The target is the control protein C.SmaI from Enterobacterales.

Target sequence: MPDADICFMDIKEILAENVRSYRNINNLSQEQLAEISGLHRTYIGSVERKERNVTLSTLIILAKALNTSVPKLLTRQGLKNEQG

Starting antibody Fv, numbered sequentially along each chain: VH: EVQLQQSGPELVQPGASVKISCKTSGYTFTDYAIHWVKQSHGKSLEWIGGISPYNGRISYKQSFKDKATLTVDKSSSTAYMELNSLTSEDSAVYYCATYYGKYWGQGTLVTVSA VL: DILLTQSPAILSVSPGERVSFSCRASQSVDDELHWFQQRINGSPRLLIEYVSTLQSGIPSRFSGSGSGTDFTLTINSVESEDIADYYCQQDYSNPQTFGSGTKLEIK

All structures and changes in binding described here are predictions from a computational model, not measurements.

The first step is heavy-chain G50E, and the predicted effect is strongly negative. G50, in CDR-H2, hydrogen-bonds through its backbone to the target's N27, whereas the glutamate variant cannot be placed reliably on the target. A long, charged side chain probably does not fit where the backbone comes so close. G50 stays.

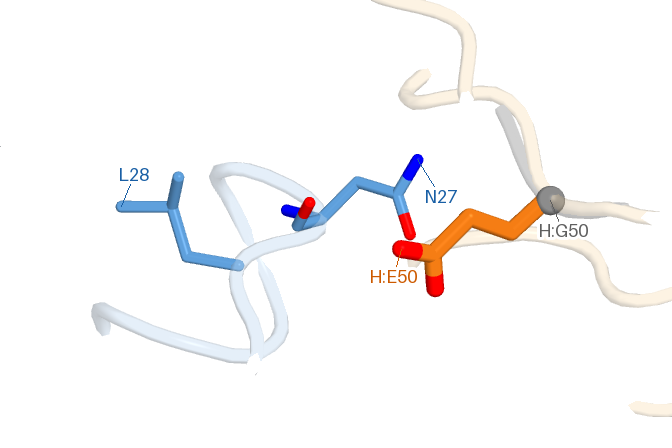
Heavy-chain G50E laid onto the earlier design's pose beside target N27 and L28, with the old residue in gray, the new one in orange and the target's residues in blue. In every panel, a dashed line is a polar contact in that particular model; the text counts only contacts that most of the models share.

With light-chain D30K, the design ranks far worse. D30, in CDR-L1, forms a salt bridge with the target's R49, and with lysine the model finds no convincing binding arrangement. The likely cause is that an attraction gives way to repulsion between positive charges. The aspartate is retained.

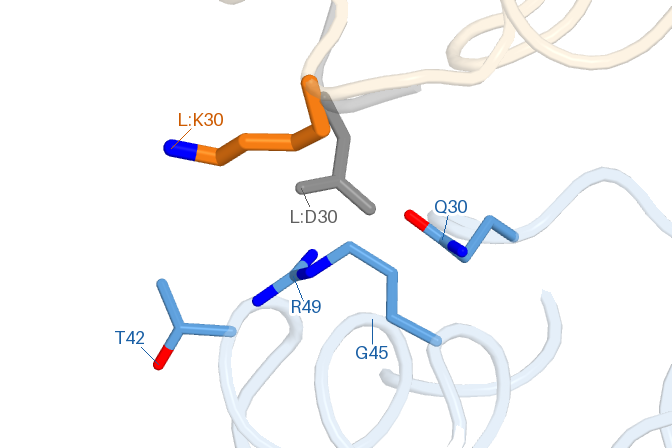
Light-chain D30K laid onto the earlier design's pose, with target Q30, T42, G45 and R49.

Heavy-chain G50N makes the modelled interface deteriorate sharply. Glycine's backbone hydrogen bond to target N27 again gives way to an uncertain placement. Asparagine is neutral and shorter than glutamate, so charge alone cannot explain both results, and lack of room is the simpler inference. The starting design remains the best so far.

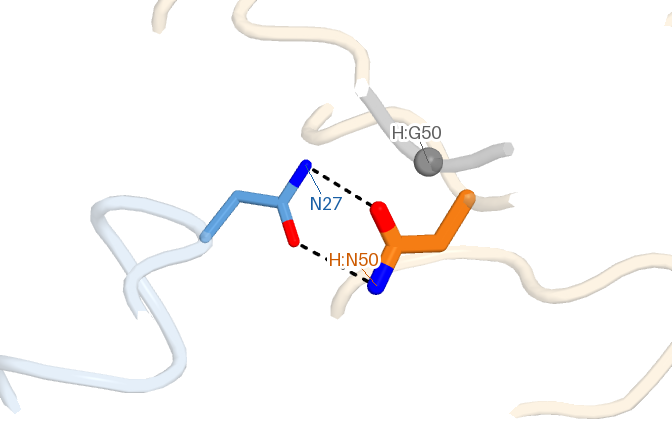
Heavy-chain G50N with target N27.

Next comes light-chain D91S, whose predicted effect is strongly positive. At this CDR-L3 position, aspartate and serine alike only graze the target's S29 and Q30. The changes lie elsewhere. Heavy-chain H35 gains a hydrogen bond to target N27, and heavy-chain Y99 gains one to the backbone of target L28. Meanwhile, heavy-chain A33 loses its backbone hydrogen bond to target N24, and light-chain E49 its salt bridge with target K80.

These exchanges do not clearly account for so large a gain. Removing a charge with no partner on the target may let the loops settle more favorably. The swap is carried forward.

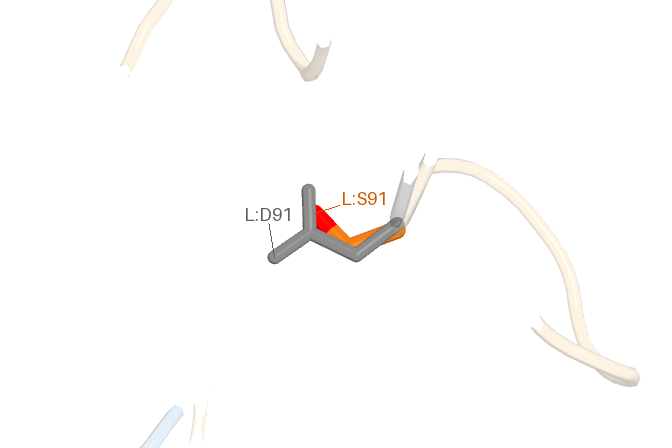
Light-chain D91S, with no target residue near enough to be drawn.

The modelled interface improves with heavy-chain Y32S. In the best design so far, this CDR-H1 tyrosine merely brushes the target's K80 and N81, while the serine hydrogen-bonds to target N24. Its neighbor, heavy-chain A33, now bonds through its backbone to N24 too, including a backbone-to-backbone link. Heavy-chain Y99 shifts from target N24 to N81, and the hydrogen bonds gained in the previous step disappear.

A small hydroxyl side chain plausibly lets the loop approach the target's helix more closely than a bulky ring does. The serine joins light-chain S91 in the best design so far.

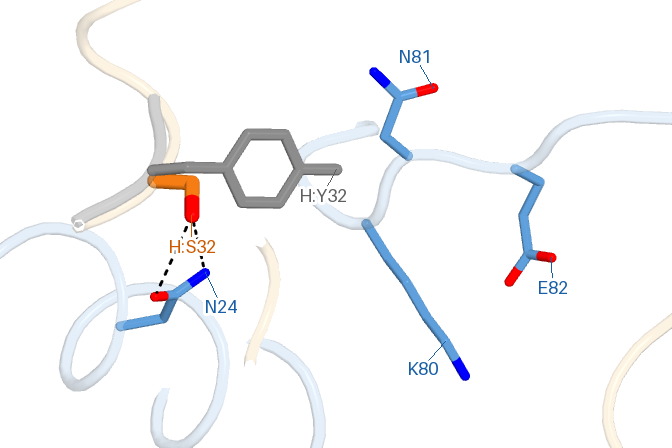
Heavy-chain Y32S with target N24, K80, N81 and E82.

Heavy-chain D31N ranks about the same as that design. Both residues sit in CDR-H1 at the fringe of the target's N24, I25 and L79. The aspartate has no salt bridge to lose, and the amide finds no new partner, so the swap is not adopted.

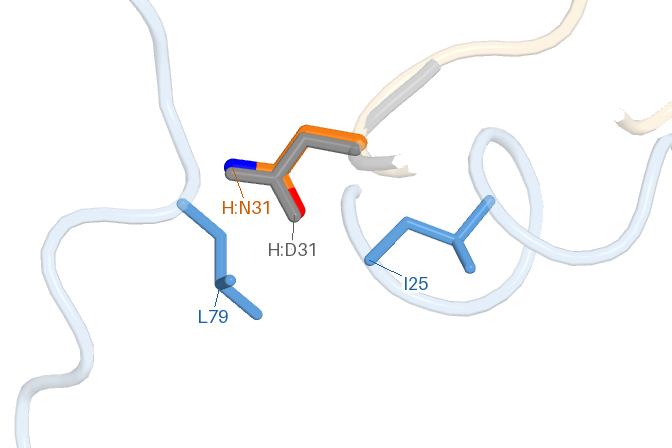
Heavy-chain D31N with target I25 and L79.

The predicted effect of heavy-chain Y99G is neutral. The CDR-H3 tyrosine rests against the target's N81, whereas glycine makes only faint contact with target N24. Since a whole ring can go without evident cost, its contact near the target's C-terminus seems to contribute little. Y99 remains in place.

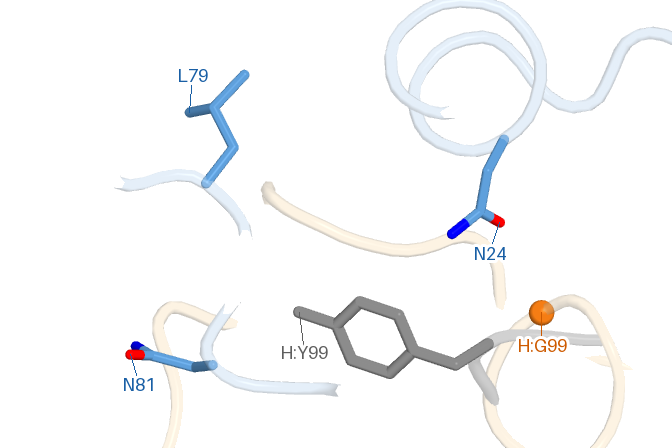
Heavy-chain Y99G with target N24, L79 and N81.

Light-chain S93A leaves the ranking essentially unchanged. The CDR-L3 serine lies against the target's E31 and hydrogen-bonds to it, and alanine keeps the contact without the bond. Water may compensate for the missing hydroxyl, as it often does at a protein surface. The design keeps its serine.

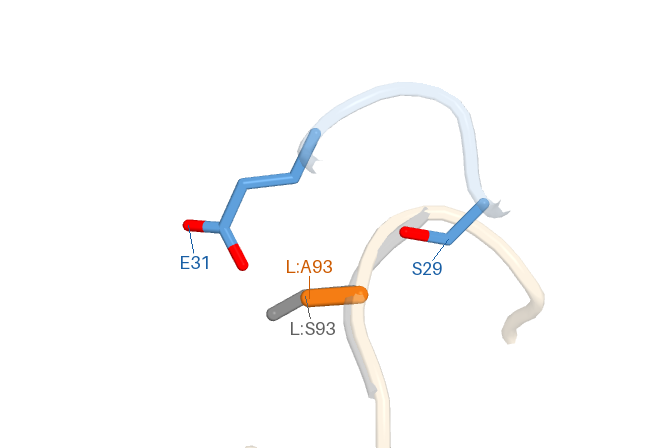
Light-chain S93A with target S29 and E31.

After light-chain Y50F, the modelled interface holds steady. Either ring at this CDR-L2 position lies against the target's R20, suggesting that the hydroxyl is dispensable in this design. Nearby, light-chain D31 loses its salt bridge with R20 and light-chain D30 gains contact with target Q30, with no clear net effect. The swap is set aside.

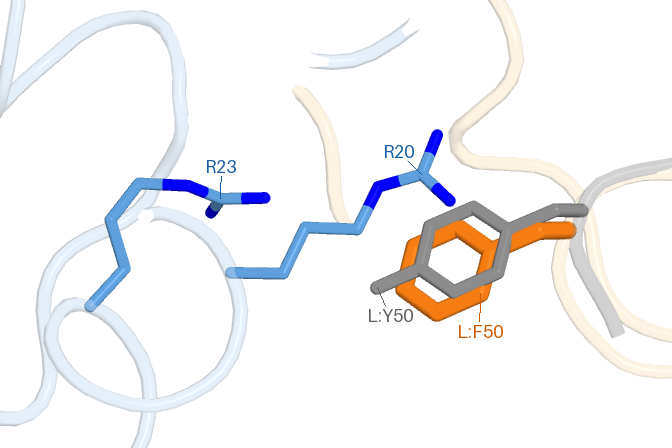
Light-chain Y50F with target R20 and R23.

Light-chain E49K also has a neutral predicted effect. By now this framework glutamate is only loosely in contact with the target's K80, and lysine instead hydrogen-bonds to the backbone of target G84. Heavy-chain D31 comes up against K80, while heavy-chain Y99 trades target N81 for Q83. Tolerance of a charge reversal suggests that contacts with the target's tail count for little. E49 is kept.

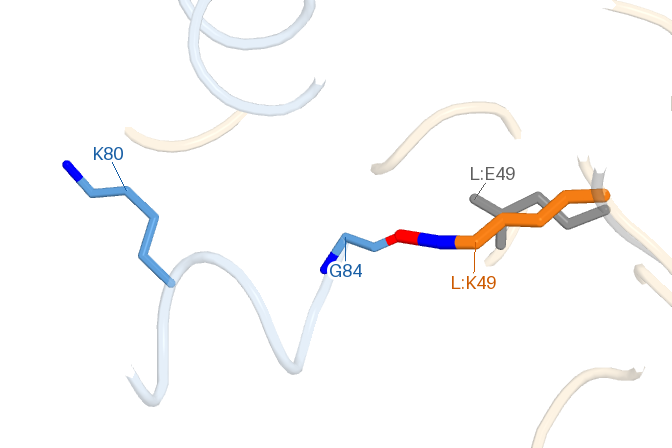
Light-chain E49K with target K80 and G84.

The design carrying light-chain E32N ranks better. The CDR-L1 glutamate forms a salt bridge with the target's R23 and lies against Q30, but it also sits close to the like charge of target E48. Asparagine gives up the salt bridge, keeps the Q30 contact and adds a hydrogen bond to it. Light-chain D30 loses its own bond to Q30, and light-chain Y50 picks one up with R23.

Relief of repulsion from E48 is a plausible reason for the gain, especially as R23 still has a polar partner. A salt bridge can be worth surrendering when its charge also faces a like charge. This becomes the best design so far.

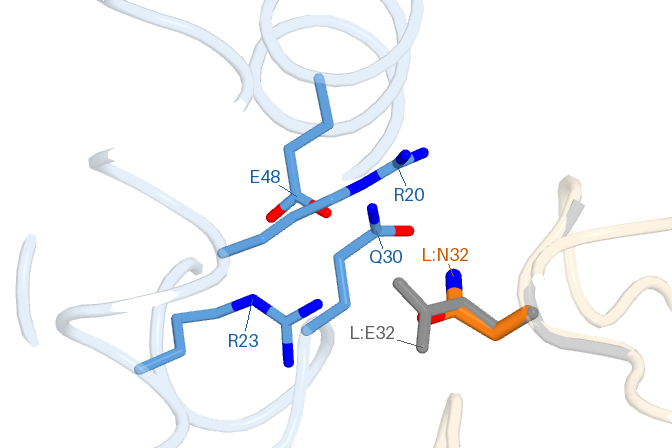
Light-chain E32N with target R20, R23, Q30 and E48.

With light-chain Y92D, the modelled interface deteriorates. The CDR-L3 tyrosine lies across the target's Q30 and E31, with a backbone-to-backbone hydrogen bond to E31. Aspartate keeps that bond and adds a similar one to Q30 and a salt bridge with target R41, but loses the ring's packing.

Light-chain N32 also loses its snug fit against Q30, light-chain Y50 its hydrogen bond to target R23, and light-chain S93 its bond to E31. The new polar contacts apparently cannot replace the surface the ring covers, and an acid near E31 may carry its own cost. The tyrosine stays.

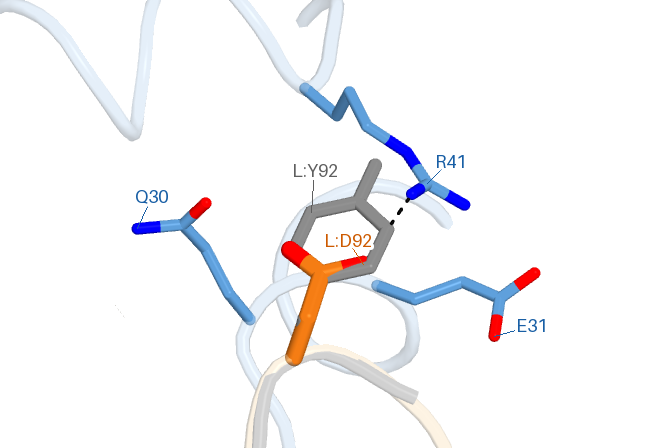
Light-chain Y92D with target Q30, E31 and R41.

Heavy-chain D31N, now tried with light-chain N32 present, ranks about level with the best design so far. Aspartate skims the target's N24 and I25, and asparagine skims these and L79. Heavy-chain Y54 loses a hydrogen bond to the backbone of target N67 without evident penalty. The charge at heavy-chain position 31 again seems unimportant, and the swap is not taken up.

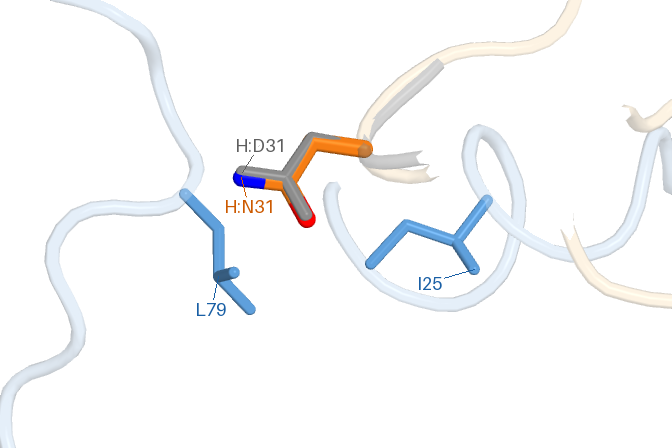
Heavy-chain D31N with target I25 and L79.

Repeating heavy-chain Y99G on this background has no clear predicted effect. Here the tyrosine itself makes only glancing contact with the target's N24, as does glycine, so there is little to lose. Light-chain N32 gains a hydrogen bond to target R23, but the best design so far is unchanged.

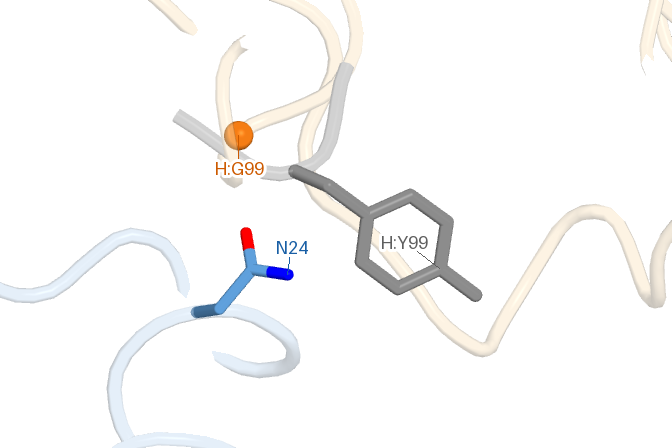
Heavy-chain Y99G with target N24.

For heavy-chain Y54N, the ranking stays about the same. The CDR-H2 tyrosine presses against the target's I25 and hydrogen-bonds to the backbone of target N67. Asparagine maintains the I25 contact without that bond, suggesting that the ring's extra reach is not needed. Y54 is retained.

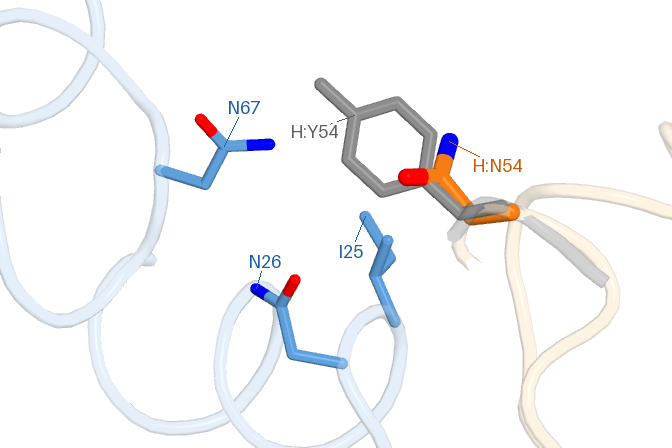
Heavy-chain Y54N with target I25, N26 and N67.

Heavy-chain Y100T leaves the modelled interface about as favorable as before. The CDR-H3 tyrosine sits against the target's N24, which threonine scarcely reaches. Hydrogen bonds to N24 from heavy-chain S32 and the A33 backbone are lost, as is the one from light-chain Y50 to target R23.

In exchange, heavy-chain H35 bonds to target N27, and heavy-chain Y99 settles against N24 and N27. These losses and gains appear to cancel, and the swap is not carried forward.

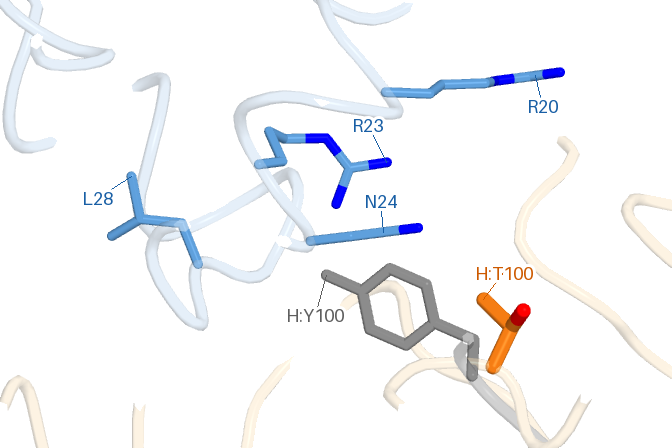
Heavy-chain Y100T with target R20, R23, N24 and L28.

The best design overall combines heavy-chain Y32S with light-chain E32N+D91S. It ranks far better than the start, and its interface is predicted with confidence.

Final sequence: VH: EVQLQQSGPELVQPGASVKISCKTSGYTFTDSAIHWVKQSHGKSLEWIGGISPYNGRISYKQSFKDKATLTVDKSSSTAYMELNSLTSEDSAVYYCATYYGKYWGQGTLVTVSA VL: DILLTQSPAILSVSPGERVSFSCRASQSVDDNLHWFQQRINGSPRLLIEYVSTLQSGIPSRFSGSGSGTDFTLTINSVESEDIADYYCQQSYSNPQTFGSGTKLEIK

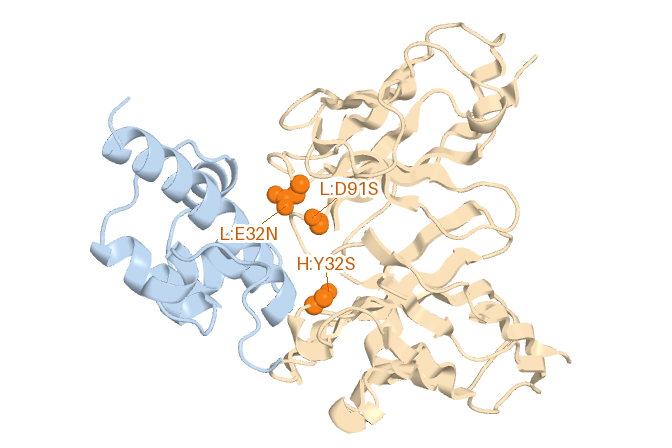
The whole final complex, with the target in pale blue, the binder in pale orange and the side chains that differ from the start as orange spheres.

The predictions favor a binder that follows the target's surface from R20 to Q32 and also reaches R49. The heavy chain covers N24 through L28, largely by hydrogen bonds from S32, A33, G50, S52, N55, R57 and S59. Close approach appears to matter here: heavy-chain position 50 favors glycine over both larger residues tried, and position 32 favors serine over tyrosine.

On the light chain, the predictions favor an acid at position 30 facing target R49 and a neutral amide at position 32 beside target Q30 and E48. They also favor serine over aspartate at light-chain 91, and a tyrosine at 92 lying across target Q30 and E31. Light-chain D31 and Y50 meet target R20, and Y50 also meets R23, though phenylalanine served equally well there in an earlier design. Heavy-chain positions 31, 54, 99 and 100 and light-chain positions 49 and 93 tolerate the individual swaps tried, and contacts with the target's tail show no clear benefit.

The changes to avoid, on these predictions, are added bulk at heavy-chain 50, a positive charge facing target R49, an acid close to target E48, and trading the ring at light-chain 92 for a salt bridge.